User: I have a nanobody designed against PhoU, a phosphate-specific transport system accessory protein from Eubacteriales.

Target: MVTRLEFNINTLREYAIRMVEKCEDAVSLSINSLVNKDLDSARKVIKLDEDIDTLREYIRDRSIELIVLNQPMAKDLRFIYALSNIAIELERIGDYAENIAEEALAIENEDHIMKLNRIEEMGSVCLSMLSDIKKSLSDCDEKLAYDIASRDDKIDEIYKISKPDIISIMSEKAKNVEQGTRILFVARYLERIGDHITNICEKIIYVANGKMIEID

Starting design: QVQLQESGGGLVQPGGSLRLSCAASGRFRSILVASWFRQAPGKEREFVAVALFDDGSIFYADSVQGRFTVSRDDAKNTVYLQMNSLKPEDTAVYYCAIAVLDYSGRLSVYWGQGTQVTVSA

Folding the sequences together gives this model.
Amino acid sequence: MVTRLEFNINTLREYAIRMVEKCEDAVSLSINSLVNKDLDSARKVIKLDEDIDTLREYIRDRSIELIVLNQPMAKDLRFIYALSNIAIELERIGDYAENIAEEALAIENEDHIMKLNRIEEMGSVCLSMLSDIKKSLSDCDEKLAYDIASRDDKIDEIYKISKPDIISIMSEKAKNVEQGTRILFVARYLERIGDHITNICEKIIYVANGKMIEID
Amino acid sequence: QVQLQESGGGLVQPGGSLRLSCAASGRFRSILVASWFRQAPGKEREFVAVALFDDGSIFYADSVQGRFTVSRDDAKNTVYLQMNSLKPEDTAVYYCAIAVLDYSGRLSVYWGQGTQVTVSA
């Protein structure tokens, strides 16, 4: 039999999973808006970020309410605390996806100064991580959380390679500086998204075993 | 609006030094990227340096590597290009470009007016 508190905590987890789904959509659409010059996708990302913000506020408010009304024991308190912090990380991911969409809008009337295949690759890794976050959070799967976090190394590696490539394009012509800077920061935003996903993994591990860890 | 004021140019002998300044004023949250280009007479603008202030990465053109150094003074919103061991081929108008984060969280790029550097025997 599921207790009333256990039911409410599971409902809160489902809201966090819904936030992850919206972050997946936001990241996917933000990359599409830049790479394929799909400006409707960019506008959808901006709306999605509003939805993500609203969900984060709901999860935070509901988490406080559950703690105050139920005075949960250690493991349930850890879970509510972790879900509230996971929502904060997901809001940051939404913010970065919105930043990518804003850069796409800023260059809507320009031809791309370079191929964006490394941007697409970073995005693909972020999306694979977010997809598995849903599974890891649903099952409180510590082993999967470690695996997901390890994929951030790939994002970091691509980012390190991308910087000199972008700088090289900027150095060829002064007219490339503005768009090159924007592409450079798109890569930066994706690297930041990877970092925030790793922070989510830390919280899932905390729920699973009670230990606050730092994954680097 | 952000405005850039460049200074520090002038005439110098080969082997000499100059420090260029690019001061940003106006309404913005922070400077994220600074770059320099230079334009010799009859030539296209060429890359000199770029600094990414968020992670401290700095990249230089091969022709100036080891002689030029980028730095900044956050309190003054000013970026510097220290130019040492100057050569006649460094003669050009030097332009800074500054990328800032504005109040709305958007990235905007501004160019300075240029400053003349002349290296002659």

How does it sit?

Advisor: The structures and outcomes here are computed by a structural model, so they are plausible but untested by experiment. Numbering is sequential along each chain, with no antibody scheme.

The nanobody lies against a mostly helical surface. Its framework residues F37, R45, F47 and W111 cover the target's S171, A174 and V177, while L32 and V33 in CDR1 rest on the target's F185. CDR2 packs against the target's I167 and L184 and forms salt bridges with its K163 and R188. In CDR3, R106 pairs with the target's E102, L107 lies across its T181, R182 and F185, and V109 meets its E178.

User: Tell me whether F59L with L107R leaves predicted binding better or worse than at the start.

Advisor: Far worse. Originally, F59 in CDR2 rests on the target's I167, and L107 combines its packing with a backbone hydrogen bond to the target's R182. The changed binder cannot be placed with confidence, so there are no new contacts to read. A charge may suit leucine's spot poorly, but either change could be responsible.

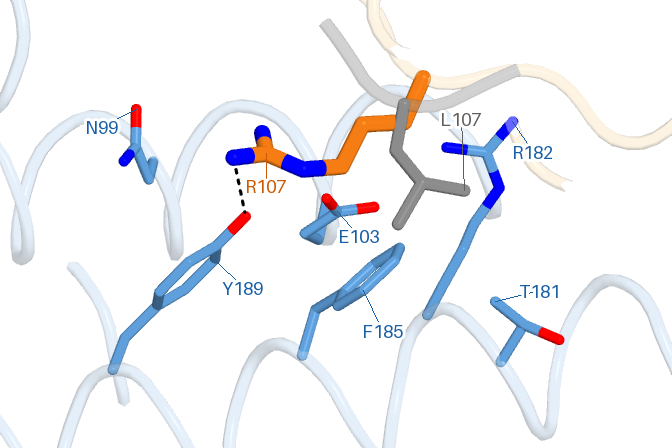
L107R near the target's T181, R182 and F185, with the old side chain gray, the new one orange and target residues blue. Here and below, any dashes link polar atoms that lie close in one sampled model; only those that persist from model to model count as bonds in the text.

User: Would the binder be expected to bind better or worse after L107Y alone?

Advisor: Much worse, apparently. Tyrosine still touches the target's F185, but lies toward its E103 and Y189, giving up T181, R182 and the backbone hydrogen bond. The binder's F37 also loses the target's A174. The ring probably cannot fit where leucine sits.

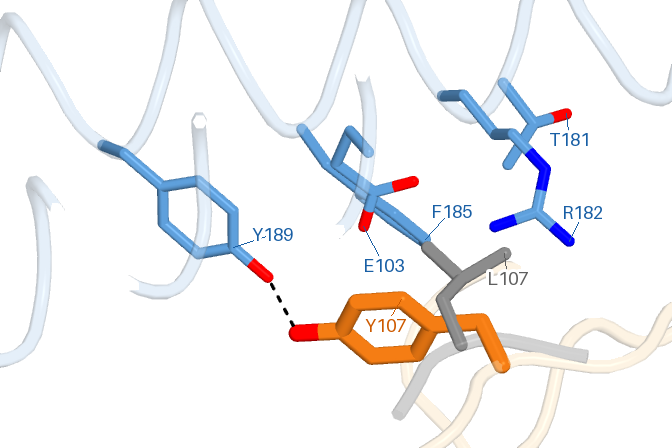
L107Y with the target's E103, T181, R182, F185 and Y189.

User: Would L107N with S108D be a predicted gain or loss for binding?

Advisor: A large loss. N107 keeps the backbone bond to the target's R182 and the contact with its F185, and adds a hydrogen bond to its E103, but no longer packs on T181 or R182. The binder's 108 only grazes the target's R182 as either residue. Lost hydrophobic packing is a plausible cause, though the changes are not separated.

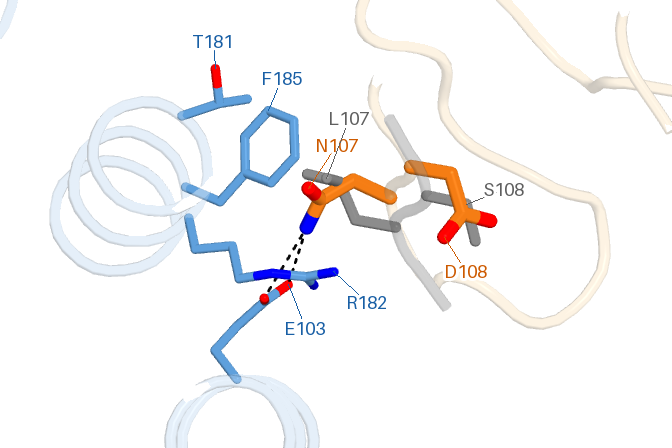
L107N and S108D with the target's E103, T181, R182 and F185.

User: Would ordering L52W give me a better predicted binder than I have now?

Advisor: No, a far worse one. L52 in CDR2 nestles against the target's L184, and with tryptophan no reliable binding arrangement emerges. I infer that the double ring is too bulky there.

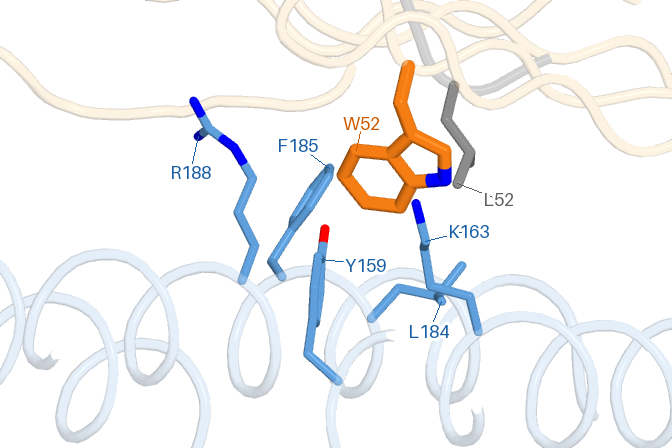
L52W among the target's Y159, K163, L184, F185 and R188.

User: Does L101R leave predicted binding better or worse?

Advisor: Better. L101 in CDR3 has no lasting contact with the target, whereas arginine hydrogen-bonds to the target's Y189. Its length and polar tip probably let it reach a partner that leucine cannot use. This becomes the best design so far, and L101R carries forward.

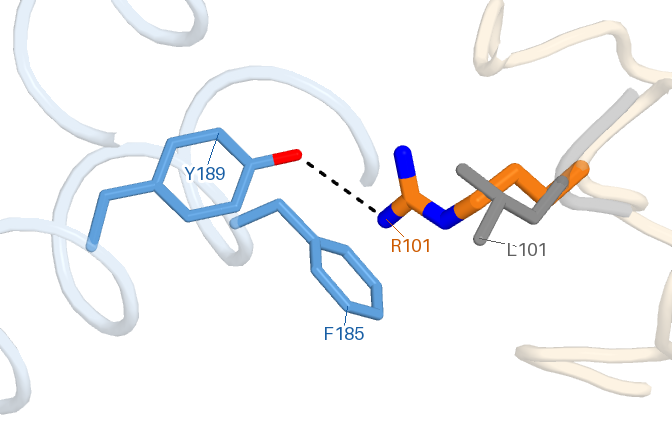
L101R beside the target's F185 and Y189.

User: Would that design bind better or worse in the model after F59M and A99S?

Advisor: Worse. M59 rests on the target's I167 as phenylalanine does, and the binder's 99 in CDR3 only brushes the target's T181 before and after. The contacts do not explain the decline or show which change causes it.

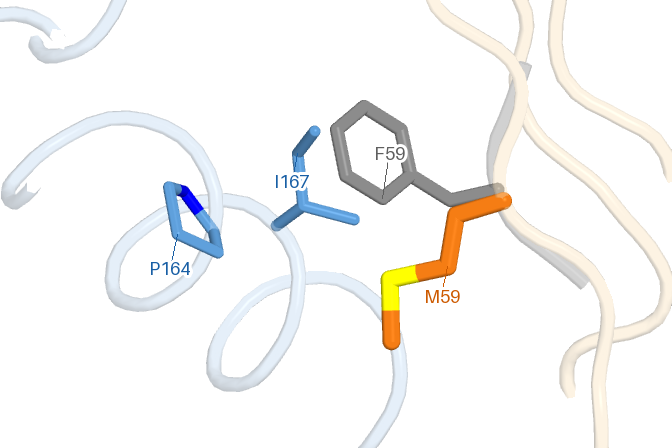
F59M near the target's P164 and I167.

User: Would V33L with S108E be a computed gain or loss?

Advisor: A gain. V33 packs on the target's F185, while the longer L33 reaches its M170, a good hydrophobic partner. S108 has no steady contact, and E108 comes near the target's E178, a pairing of like charges that would normally be unfavorable. Leucine offers the easier explanation, but neither change is tried alone. Both join L101R in the best design so far.

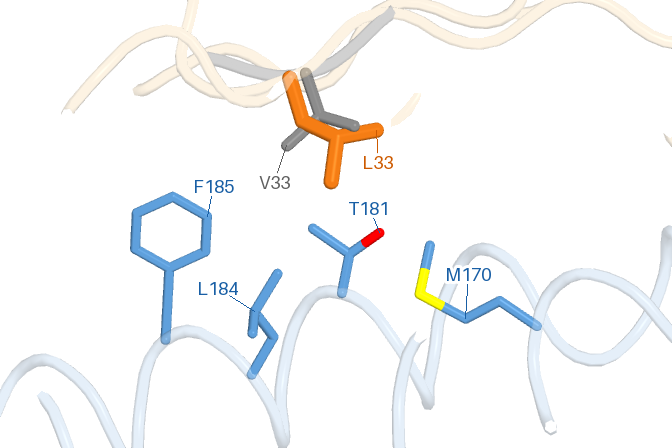
V33L with the target's M170, T181, L184 and F185.

User: Would ordering V100I on top of those give me a better predicted binder?

Advisor: No, an equivalent one. Neither side chain at this CDR3 position holds a contact with the target. The binder's E108 is no longer close to the target's E178, with no evident benefit. V100 stays.

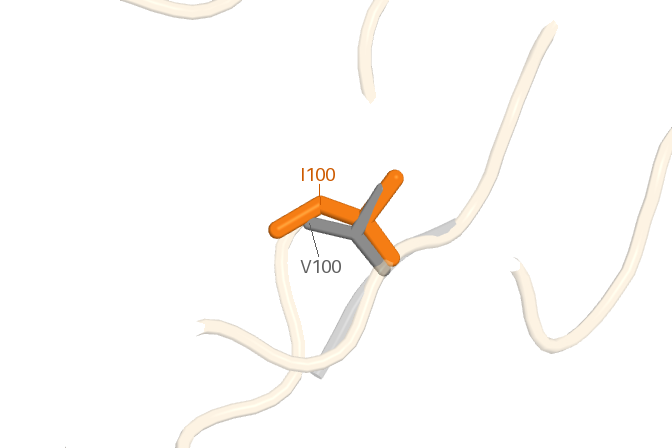
V100I, with no target residue near enough to draw.

User: Tell me whether D54Q with R101I is predicted to bind better or worse than the best design so far.

Advisor: Worse. The binder's D54 forms a salt bridge with the target's R188. Q54 replaces it with hydrogen bonds to the target's Y159 and R188, and packs on its F185 and R188. I101 loses arginine's hold on the target's Y189, and the binder's S57 loses its hydrogen bond to the target's K163. The new contacts seemingly fail to compensate, though the blame cannot be divided between the changes.

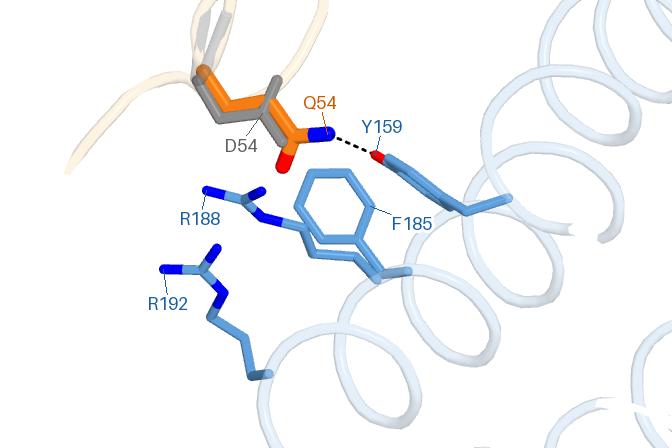
D54Q with the target's Y159, F185, R188 and R192.

User: Would modelled binding be better or worse after L52I and R101M?

Advisor: Neither, it should be similar. I52 keeps leucine's present contacts with the target's K163 and L184 and adds its I167. M101 only skims the target's Y189, without the hydrogen bond. Elsewhere, the binder's L33 gains the target's F185, D55 bonds to the target's Y159, and E108 forms a salt bridge with the target's R182. These may offset the loss, so arginine's bond looks dispensable in this setting. Neither change is kept.

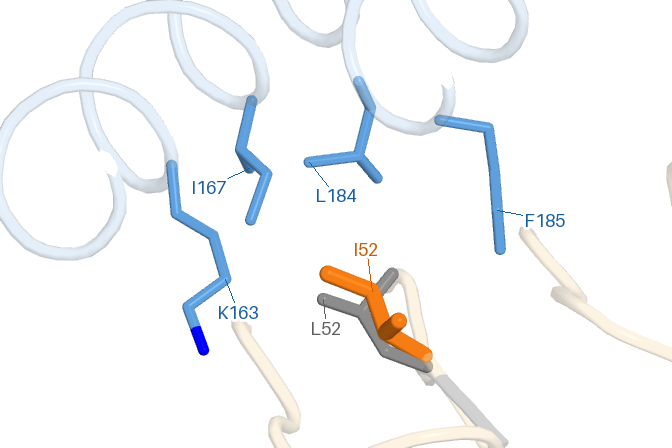
L52I with the target's K163, I167, L184 and F185.

User: Would L52I by itself be a predicted gain or loss?

Advisor: Neither one. Isoleucine, the same size as leucine, packs on the same target residues, K163 and L184. The binder's D54 picks up the target's F185, while L33 leaves the target's M170 and E108 leaves its E178. This outcome also suggests that R101M costs little in the previous trial. L52 stays.

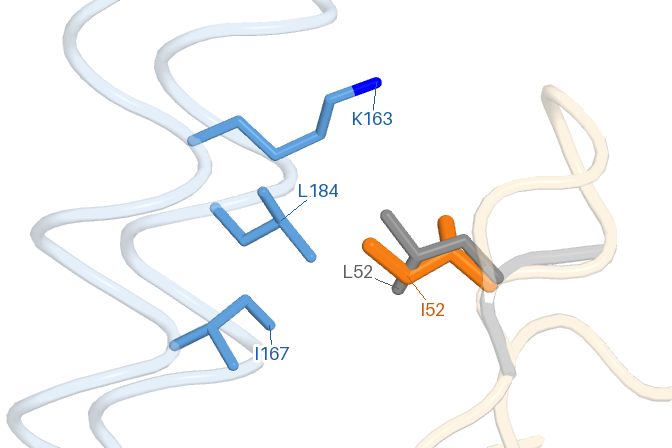
L52I beside the target's K163, I167 and L184.

User: Would ordering G56D get me a binder with better expected affinity?

Advisor: No, a comparable one. Neither glycine nor aspartate at this CDR2 position engages the target steadily, so the added charge appears to have no partner. G56 stays.

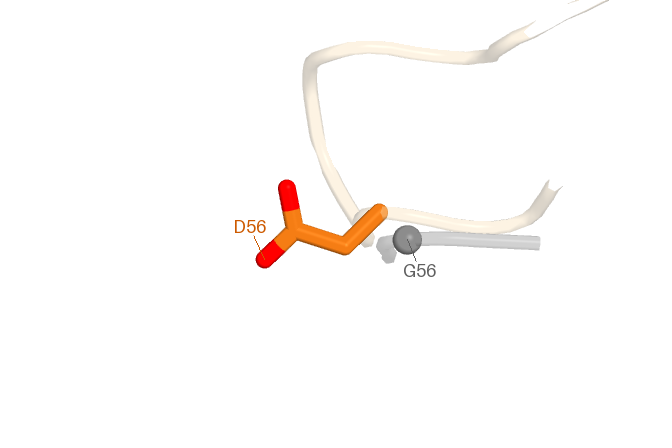
G56D, with no target residue within drawing range.

User: Do L52F and G105D together leave predicted binding better or worse?

Advisor: Far worse. F52 keeps the target's K163 and L184 and adds its I167, while the binder's 105 in CDR3 scarcely meets the target's N99 either way. The binder's L33 moves from the target's M170 to its T181 and F185, and F47 gains the target's I167. Those contacts do not explain the drop. Crowding at 52 would fit the tryptophan result, but losing glycine's flexibility at 105 could also matter.

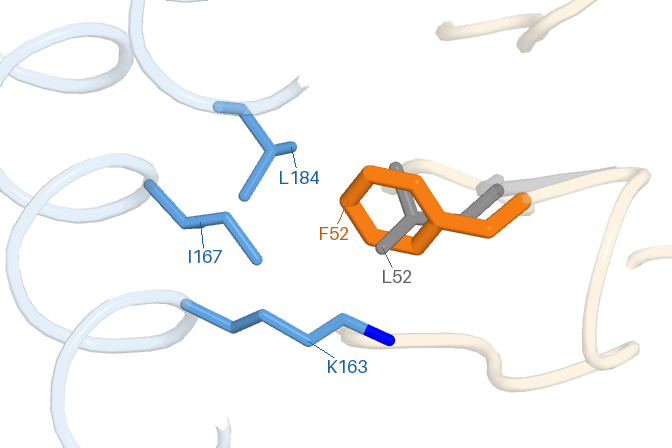
L52F against the target's K163, I167 and L184.

User: Would the binder be expected to bind better or worse after L107G and V109N?

Advisor: Much worse. Glycine gives up leucine's packing and the backbone bond, making only glancing contact with the target's E103, F185 and Y189. N109 lies on the target's T181, where valine meets its E178. The binder's L33 and L52 lose the target's M170 and L184, and R101 loses its hydrogen bond. New packing by the binder's D54, A99 and R106 does not make up for this. Removing leucine probably unseats the interface, although V109N may contribute.

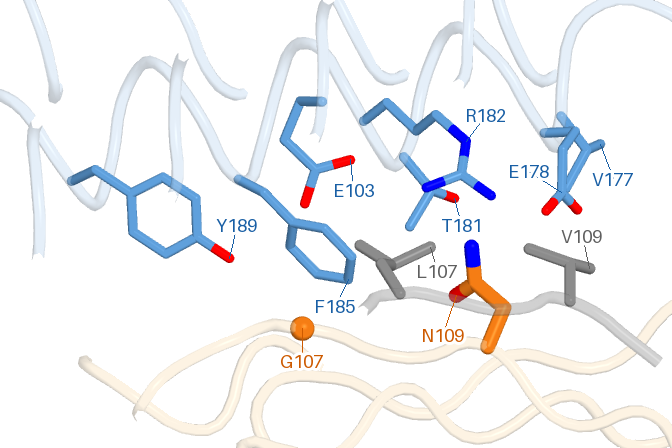
L107G and V109N near the target's E178, T181, R182 and F185.

User: Would D55T be a gain or a loss for predicted binding?

Advisor: A loss. D55 in CDR2 forms a salt bridge with the target's K163, whereas neutral threonine hardly reaches that lysine or the target's Y159. The binder's S57 also loses its bond to K163, and E108 moves off the target's E178. The aspartate likely both pairs with the lysine and holds it in place for S57.

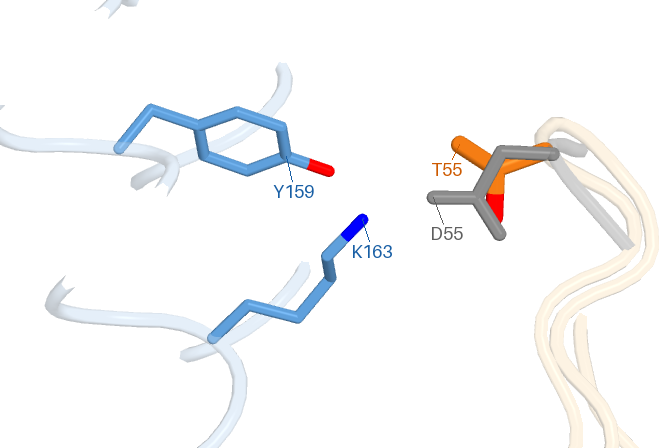
D55T with the target's Y159 and K163.

User: Would ordering D102S give me a better binder, going by the predictions?

Advisor: No, an equivalent one. The binder's 102 in CDR3 has no stable target contact as aspartate or serine, so its charge seems to matter little. The binder's E108 again drifts from the target's E178. D102 stays.

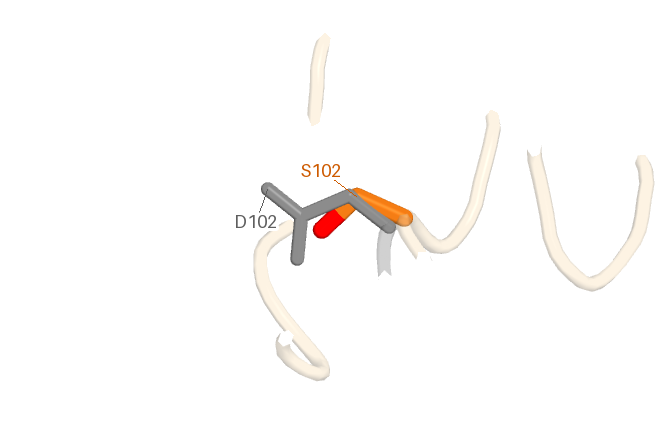
D102S, with no target residue close enough to show.

User: Tell me whether V109I leaves modelled binding better or worse.

Advisor: Neither; it looks about equal. Isoleucine rests on the target's E178 just as valine does, suggesting room for the extra carbon but no reward. The binder's L33 loses the target's M170, and E108 is no longer near E178. V109 stays.

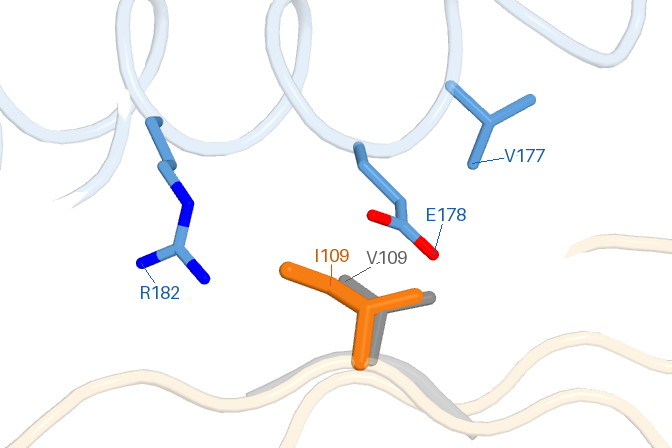
V109I with the target's V177, E178 and R182.

User: Which design comes out best overall, and what does this target want?

Advisor: The best carries V33L, L101R and S108E. It has a confidently modelled interface and is predicted to bind better than the start.

Final design: QVQLQESGGGLVQPGGSLRLSCAASGRFRSILLASWFRQAPGKEREFVAVALFDDGSIFYADSVQGRFTVSRDDAKNTVYLQMNSLKPEDTAVYYCAIAVRDYSGRLEVYWGQGTQVTVSA

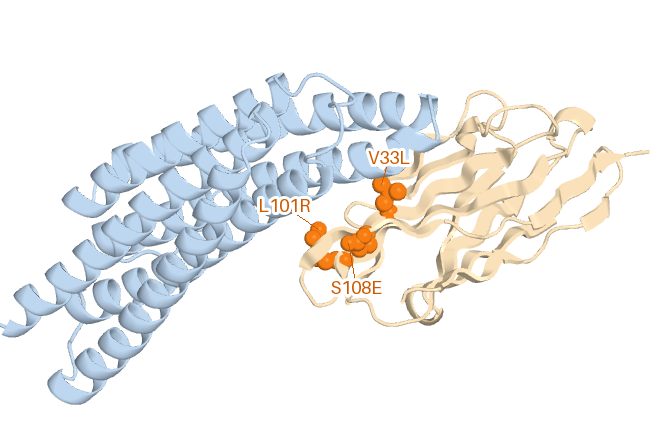
The whole final complex, with the target pale blue, the binder pale orange and side chains that differ from the start as orange spheres.

The predictions favor medium-sized aliphatic side chains at the heart of the interface. The binder's 107 prefers leucine against the target's T181, R182 and F185: every trial replacing it fares far worse, though only tyrosine is tried alone. The binder's 52 takes leucine or isoleucine against the target's L184, and 109 takes valine or isoleucine. The framework contacts around the target's A174 and V177 remain, but no trial changes those binder residues.

Around that core, the predictions favor aspartate at the binder's 55 for the target's K163 and, less certainly, at 54 for its R188. Arginine at the binder's 101, reaching the target's Y189, improves on leucine, although methionine appears to serve about as well. L33 and E108 are favored as a pair, and their particular contacts come and go without much effect.

The changes tried at the binder's 56, 100 and 102, which hold no contact with the target, bring no predicted benefit. What the predictions argue against is replacing L107, putting an aromatic ring at 52 or removing the charge at 55, and added contacts alone are no sign of a better design.